# Fitting a nanobody to an acidic face of a peptidase

Acidic side chains are comfortable in water, and a binder that covers them must replace that water with hydrogen bonds or opposite charges. Nonpolar patches call instead for a close fit in shape. This site on a peptidase from Actinomycetota posed both problems, with loops rich in aspartate and glutamate surrounding hydrophobic strands.

The target, possibly one domain of the enzyme: MASSAGALALVGSGEYLAESFDFERSLVLSGQRLRGDLAKYYVQIPTAAGHESAQRRDYWRNLGASAASRIGIEQKYLAVQNREDALHVDDASLDAVENAALIYFSGGDPYLLAEAMEGTALWKAIVRAYLNGASLAGCSAGAMAFCSHLVEFRSLGRHSRPGLGLIGDLQVIPHFDRMHGASRVRSLSGKPWWEVPTLGIDEMTAVVWEGGVWQVSGRGAAYLFGDPHEERVVAHAGEALELPAPVGSHGG

The starting nanobody (VHH): QVQLVESGGGMVQPGGSLRLSCAASGFRFRFYAMSWVRRAPGKGPEWVSTIRRDGTFIYYADSVKGRFTISRDNAKNTLYLQMNSLKPEDTALYYCARLRLGRVSSDDLRYWGQGTQVTVSS

The predicted pose of the binder on its target:
């Protein structure tokens, strides 16, 4: 019997917050259920926030430590801020990844994150842990970077950048309700944005792959945009969406 | 403009086989789940089968399981239904239908073709 891949969460906002406790605990429990005693850690990967000040990074590190403590699991913070760090991770960092219940990517700069991780031994280890049952979550920039396509608004939507490719044929706009997400999708309309659907995710909302199904969790909604002349699809908590299955997954 | 054009229908004896095709245009076919629906004379529409966008999951009505096979070719924008061991009760107008993006089991089938007639008769 082959190992089951873990849960994969695309999170709009709210990483490490007390309000996200039930959600994050469910991801930890999912990893523990699949991996048993090997699922030891809540691994926090701050790479998308690598350009932030040391004070801001410490704030997020402490917030992640508090989240892990509330769940009752040991936090491992990987001090990887850029590609140079990702290429030179120590054995302790790789051990933390290999024994994760949950690996959680912080928000920030999705392009920094994708460029830092692409093709590295660290990224390969993270993917392997996920394929072996660890839960994998990306919040905001992290959710964007997991997809095949990264939306580039500064080029007026003329070009997407490649993401890390866990989920094919998709791009994500997080913070959809706060950052005028509908206007952002409209700015892509009539332009050669890449031929993939766009998934908008509200704040404090996640779209989660588990048990062969993508399902919405949290406070807001998720929105799926396809061909320019068609109405968007809206899904609220508890409702399913059919999106491409993540790498290494088989439905059911 | 979404267009779905069914073909391959015809008259066949009980126990025979037919292969239906549906040519799709006006939308990015590979992103959508697709269905076959049939309408027998004097009856309302009956769902036959659904296939997810990349072919990973396939669903059949109980009445056709083991006899019908749905498939798709995303490079050719074409949906297929292989129908074997046909029975008189399979006589119907068969429609190719596209689901809304992100849906696989909705009654909300917005786009239908014009249909292709299948008649199973001695």
């Amino acid at each position: 019997m082959a190992s089951s891949a873990g849960a994969l969460a695309l999170v709009g906002s709210g990483e490490y917050l007390a309000e996200s406790f039930d959600f994050e605990r469910s991801l930890v429990l999912s990893g523990q259920r699949l991996r048993g005693d090997l699922a030891k850690y809540y691994v926090q990967i701050p790479t998308a926030a690598g350009h932030e000040s040391a004070q801001r990074r410490d704030y997020w590190r402490n917030l992640g430590a508090s989240a892990a403590s509330r769940i009752g699991i040991e936090q491992k913070y990987l001090a990887v801020q850029n590609r140079e760090d990702a290429l030179h991770v120590d054995d302790a960092s790789l051990d933390a990844v290999e024994n994760a219940a949950l690996i959680y990517f912080s928000g920030g700069d999705p392009y920094l994150l994708a460029e830092a991780m692409e093709g590295t031994a660290l990224w390969k280890a993270i993917v392997r842990a996920y394929l072996n049952g660890a839960s994998l979550a990306g919040c905001s920039a992290g959710a964007m970077a997991f997809c095949s396509h990264l939306v580039e608004f500064r080029s007026l939507g003329r070009h997407s950048r490649p993401g890390l490719g866990l989920i094919g044929d998709l791009q994500v706009i997080p913070h959809f309700d706060r950052m005028h997400g509908a206007s952002r999708v409209r700015s892509l309309s009539g332009k050669p944005w890449w031929e993939v659907p766009t998934l908008g995710i509200d704040e404090m909302t996640a779209v989660v792959w588990e048990g062969g199904v993508w399902q919405v969790s949290g406070r807001g909604a998720a929105y799926l945009f396809g061909d320019p002349h068609e109405e968007r699809v809206v899904a609220h908590a508890g409702e399913a969406l059919e999106l491409p299955a993540p790498v290494g997954s088989h439905g059911g | 403009q979404v267009q779905l054009v069914e073909s391959g229908g015809g008259m066949v004896q009980p126990g025979g086989s037919l292969r239906l095709s549906c040519a799709a245009s006006g939308f990015r076919f590979r992103f959508y789940a697709m269905s076959w629906v049939r309408r027998a004379p004097g009856k309302g529409p009956e769902w036959v089968s659904t296939i997810r966008r990349d072919g990973t999951f396939i669903y059949y009505a109980d009445s056709v399981k083991g006899r019908f096979t749905i498939s798709r070719d995303n490079a050719k924008n074409t949906l297929y239904l292989q129908m074997n061991s046909l029975k008189p009760e399979d006589t119907a107008l068969y429609y190719c239908a596209r689901l809304r993006l992100g849906r696989v089991s909705s009654d909300d089938l917005r786009y239908w073709g014009q249909g292709t007639q299948v008649t199973v008769s001695s």

All structures here were modeled, so every effect on binding is a prediction rather than a measurement. Numbering runs sequentially along each chain, without an antibody scheme. Each mutant was made from the template, the best nanobody up to that point, whose binding loops are called CDR1, CDR2 and CDR3.

## 1. T56V + R103L

In CDR2, T56 had no steady partner, while R103 in CDR3 only grazed target V233, V234, A240 and E242.

The mutant was predicted to bind better and became the template. L103 settled against target V233, and V56 remained unengaged. Elsewhere, binder R52 gained a salt bridge to target E242 and binder F57 met target G212, while CDR1 lost polar links to target G226 and D227. Leucine plausibly suited the nonpolar valine better than arginine had, though neither substitution was tested alone.

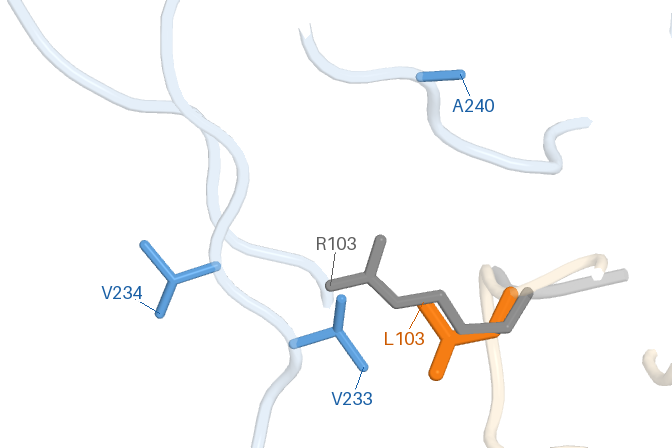
R103L near target V233, V234 and A240, with the old side chain gray, the new one orange and target residues blue. In every panel, a dashed line is a polar contact in that particular model; the text goes by what most predictions agree on, which may be fewer bonds.

## 2. R98D + G102Y

Both positions lay in CDR3. R98 formed a salt bridge with target E230, and G102 shared a backbone-to-backbone hydrogen bond with target E242.

The calculation strongly disfavored the pair and found no reliable binding pose. Aspartate would put a negative charge near the target's glutamate, and tyrosine might crowd the close approach of the backbones. Either could account for the result.

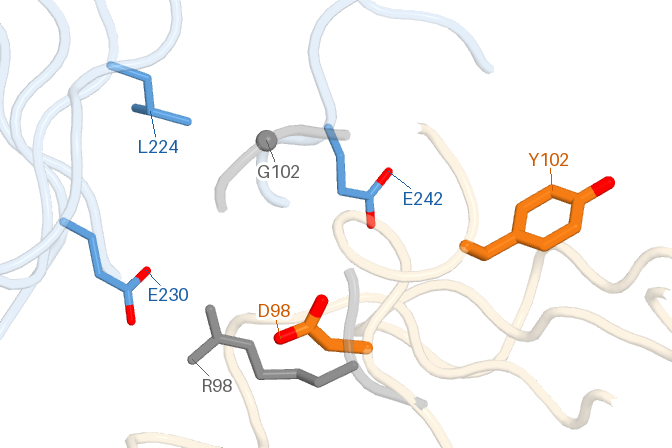
G102Y and R98D laid onto the template's pose, with target L224, E230 and E242.

## 3. R100Y + G102K

R100 in CDR3 hydrogen-bonded to the backbone of target R232 and rested on target V233. Nearby, binder G102 held its backbone bond to target E242.

This mutant ranked far worse and could not be placed with confidence. Lysine might seem a natural partner for an acidic surface, but any side chain may be too much where glycine sat. Losing the arginine's contacts was another possible cause.

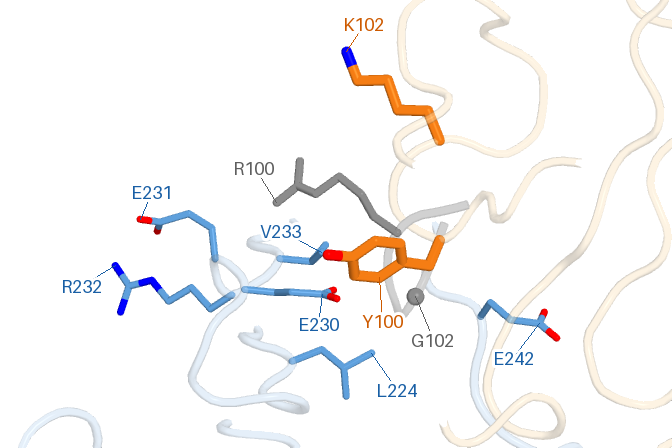
R100Y and G102K overlaid on the template's pose, with target L224, E230, E231, R232, V233 and E242.

## 4. F57L + V104K

The ring of F57 in CDR2 lay against target W209 and G212, and V104 in CDR3 leaned on target E242.

The substitutions were predicted to diminish binding sharply, leaving no trustworthy pose. Leucine may have been a poor replacement for a flat ring beside tryptophan, or lysine may have lacked the geometry to pair with the glutamate.

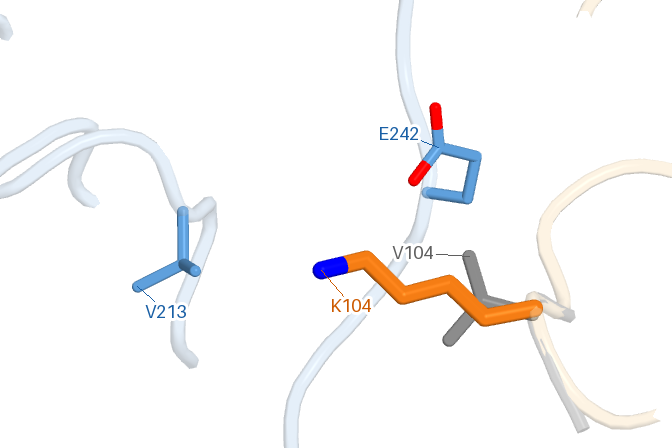
V104K beside target V213 and E242.

## 5. L103F + Y111W

Within CDR3, L103 sat on target V233, and Y111 just brushed target E230.

The mutant was predicted to bind worse, so the template stayed. Both larger side chains kept the same partners. CDR1 regained links to target D227, but binder R28 lost its packing against target E195, and binder R53 lost its hold on target E242. This mixed exchange did not clearly explain the decline.

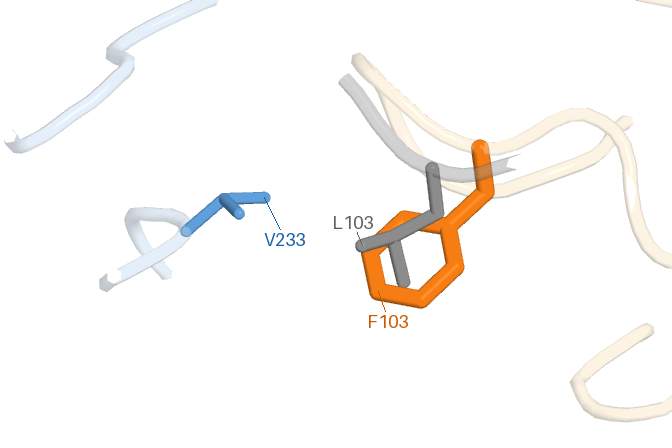
L103F next to target V233.

## 6. R28N + F31M + D54F + R100Y

In CDR1, R28 hydrogen-bonded to the backbone of target W194 and E195, and F31 nestled among target D169, E195, V196 and P197. D54 in CDR2 skimmed target A245, while R100 in CDR3 engaged target R232 and V233.

The set was predicted to destabilize the complex severely, and no dependable pose emerged. It probably disturbed too many contacts at once. R100Y had now appeared in two steep declines, but never alone.

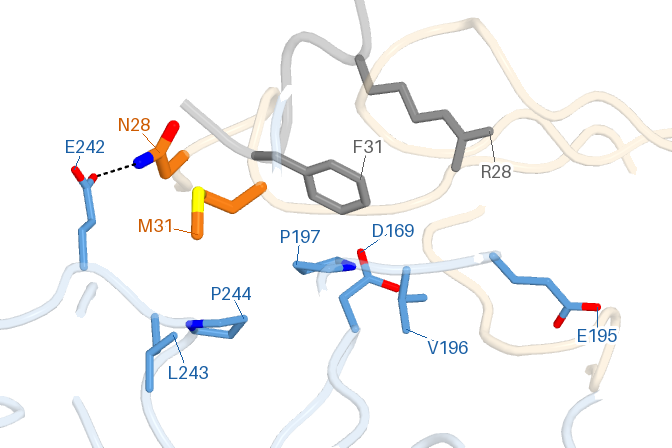
F31M and R28N with target residues including D169, E195, V196 and P197.

## 7. R28Y + L101F

R28 reached from CDR1 to the backbone of target W194 and E195. L101 in CDR3 occupied a hydrophobic patch formed by target P197 and L224.

Predicted binding was much worse, with no convincing placement. Tyrosine cannot reproduce arginine's spread of hydrogen-bond donors, and phenylalanine, although hydrophobic, may have been the wrong shape for the leucine's niche.

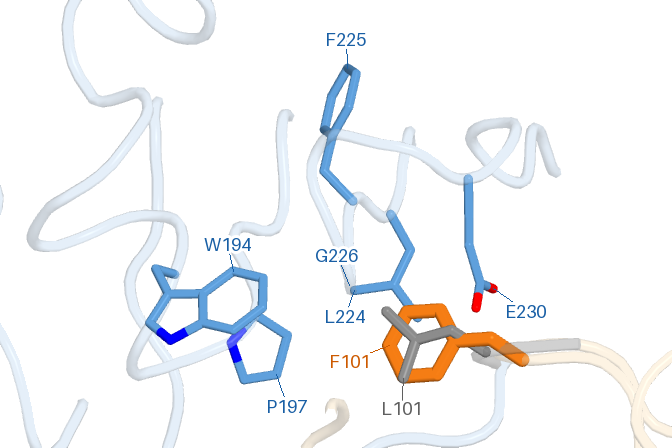
L101F among target W194, P197, L224, F225, G226 and E230.

## 8. R52T + R53S

These CDR2 arginines were well connected. R52 formed a salt bridge with target E242 and a hydrogen bond to the backbone of target G212. R53 paired with target D169, lay against target E242 and P244, and bonded through its backbone to that same glutamate.

The calculation favored the mutant, which became the template. T52 packed against target E242, and S53 kept the backbone bond while adding another hydrogen bond to it. Binder D54 now bonded to the backbone of target A245, and binder V56 touched that alanine too. Smaller side chains may have let the loop sit closer, outweighing the lost salt bridges and the new proximity of binder D54 to the like-charged target E242.

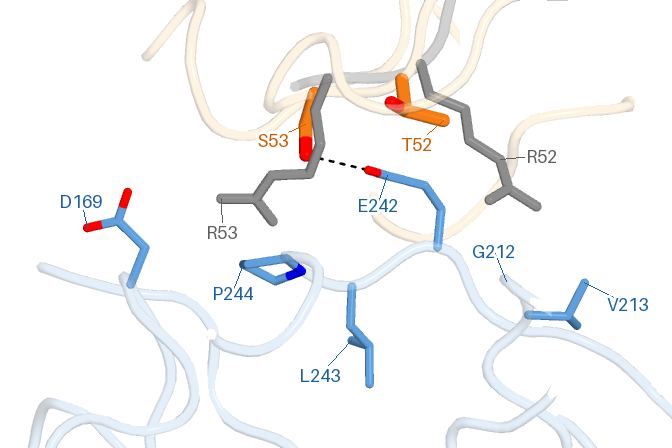
R53S and R52T with target D169, G212, V213, E242, L243 and P244.

## 9. R30L + F31V + L101Y + Y111R

In CDR1, R30 made a salt bridge with target D169, and F31 covered target D169, V196 and P197. In CDR3, L101 contacted target P197, L224 and F225, while Y111 scarcely reached target E230.

The combination ranked far below the template and had no credible pose. Removing a charge pair, shrinking an aromatic residue and putting a hydroxyl on a nonpolar patch could each have contributed.

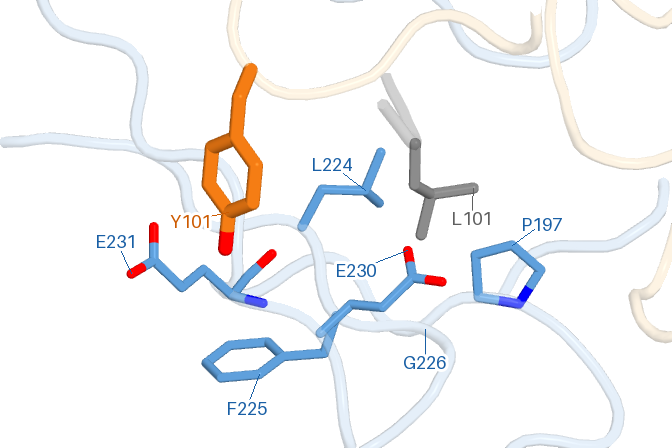
L101Y superimposed on the template's pose, with target P197, L224, F225, G226, E230 and E231.

## 10. L99H + V104L + S105G + S106P

Of these CDR3 residues, only V104 had a steady partner, target E242.

Together the substitutions were predicted to boost binding, and all were carried forward. L104 still rested on the glutamate, and the other three made no lasting contact. In CDR1, R28 gained a salt bridge and a backbone hydrogen bond to target D227. Glycine and proline may have changed the loop's preferred shape, but the local contacts offered no explanation.

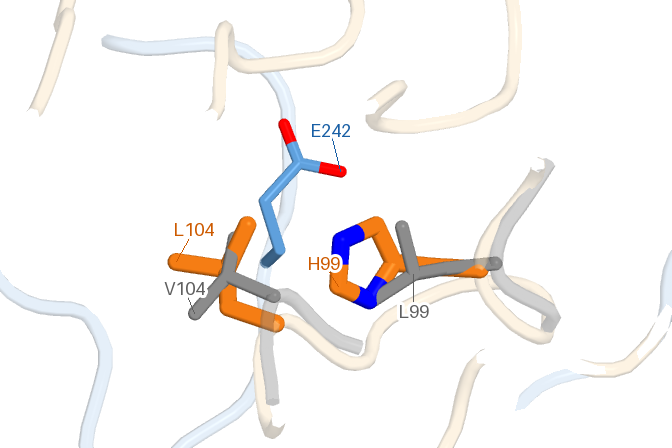
V104L and L99H with target E242.

## 11. D107E + L109I

Neither D107 nor L109, both late in CDR3, touched the target consistently.

The mutant ranked about the same, and the template was kept. The new residues were equally unengaged, as might be expected of conservative changes outside the contact surface.

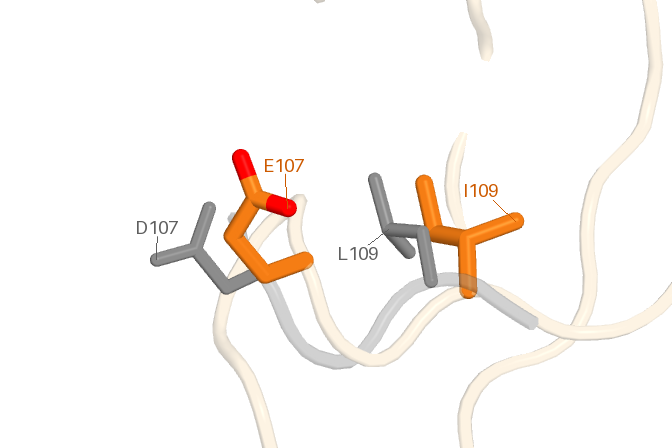
D107E and L109I, with no target residue near enough to draw.

## 12. D54Y + V56N + F57L + G102K

In CDR2, D54 bonded to the backbone of target A245 while sitting near target E242. V56 touched target A245, S249 and H250, and F57 lay on target W209 and G212. In CDR3, G102 retained its backbone bond to target E242.

This mutant was heavily disfavored by the calculation, and its pose was uncertain. Any relief from charge repulsion was apparently overwhelmed. F57L and G102K had each featured in an earlier large drop, making them suspects without clearing the others.

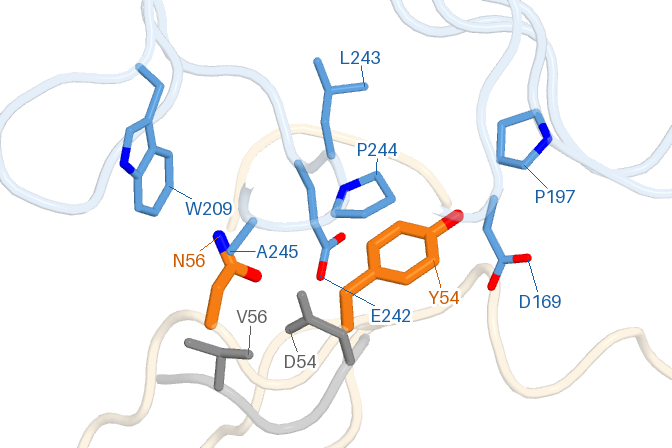
D54Y and V56N with target residues including W209, E242, P244 and A245.

## 13. S53Y + L104Y

S53 in CDR2 and L104 in CDR3 converged on target E242, the serine through hydrogen bonds and the leucine through packing.

The double tyrosine mutant was predicted to bind far worse, with no well-defined pose. Binder position 53 had earlier accommodated arginine, so size alone seemed an incomplete explanation. Rigid rings may have crowded the glutamate where a flexible chain could bend away.

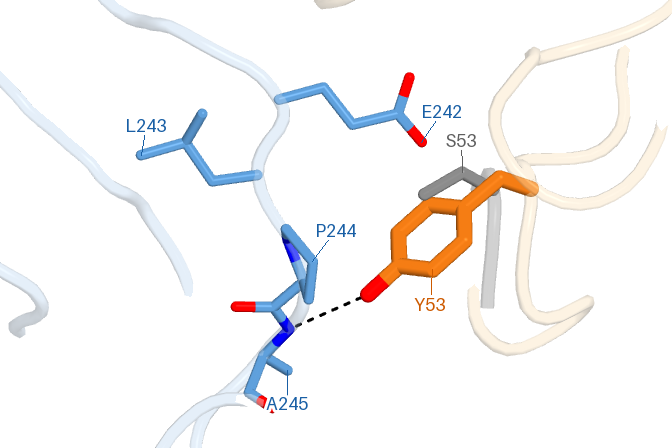
S53Y beside target E242, L243, P244 and A245.

## 14. I58T + D108A

I58 in CDR2 made only glancing contact with target G252, and D108 in CDR3 had no regular partner.

The mutant ranked better and replaced the template. Neither new residue held a steady contact, so the interface did not explain the gain. Removing a negative charge might have eased long-range repulsion from the acidic site.

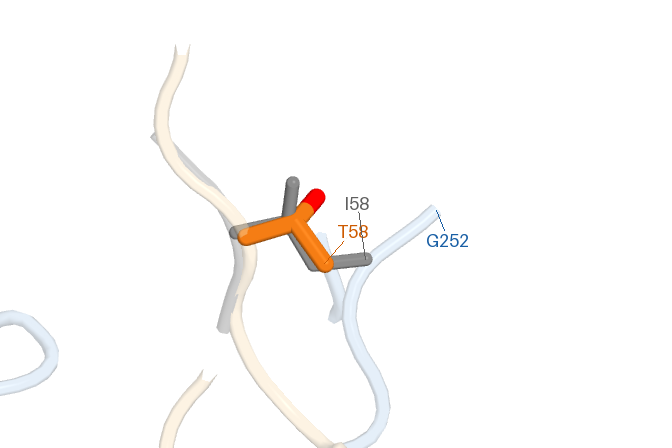
I58T near target G252.

## What this target wants from a binder

Mutant 14 was the best design overall and ranked far better than the starting nanobody. It carried R52T + R53S + T56V + I58T + L99H + R103L + V104L + S105G + S106P + D108A.

The final sequence: QVQLVESGGGMVQPGGSLRLSCAASGFRFRFYAMSWVRRAPGKGPEWVSTITSDGVFTYYADSVKGRFTISRDNAKNTLYLQMNSLKPEDTALYYCARHRLGLLGPDALRYWGQGTQVTVSS

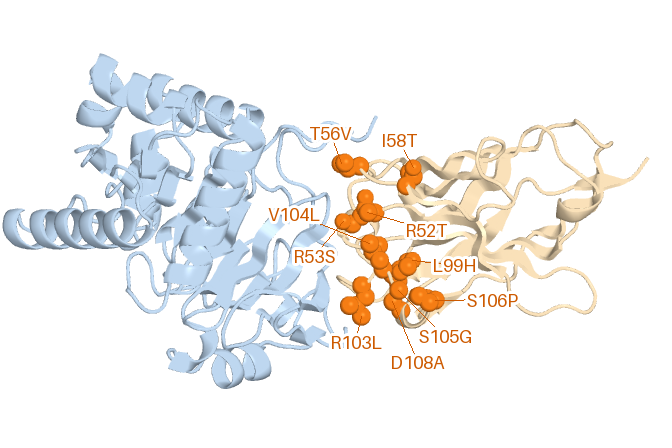
The whole final complex, with the target pale blue, the binder pale orange and side chains that differ from the start as orange spheres.

Because substitutions always came in groups, the preferences at single positions are inferences. The predictions favored arginines facing the acidic loops: in the final model, binder R28, R30 and R98 paired with target D227, D169 and E230, respectively, and binder R100 and R110 with target E231.

They also favored closely fitted nonpolar side chains. Binder F31 covered target V196 and P197, binder F57 met target W209, and binder V56 touched target A245 and H250. Leucine suited binder position 101, against target P197, L224 and F225, and position 103, against target V233.

Around target E242, the calculation preferred a compact, neutral surround to arginines: small polar residues at binder positions 52 and 53, glycine at 102 with its backbone bond, and an aliphatic side chain at 104.

The predictions argued against mutants that brought aromatic rings or lysines into that surround, replaced the CDR3 contact leucines with rings, trimmed the contacting phenylalanines, or removed the interface arginines at binder positions 28, 30, 98 and 100.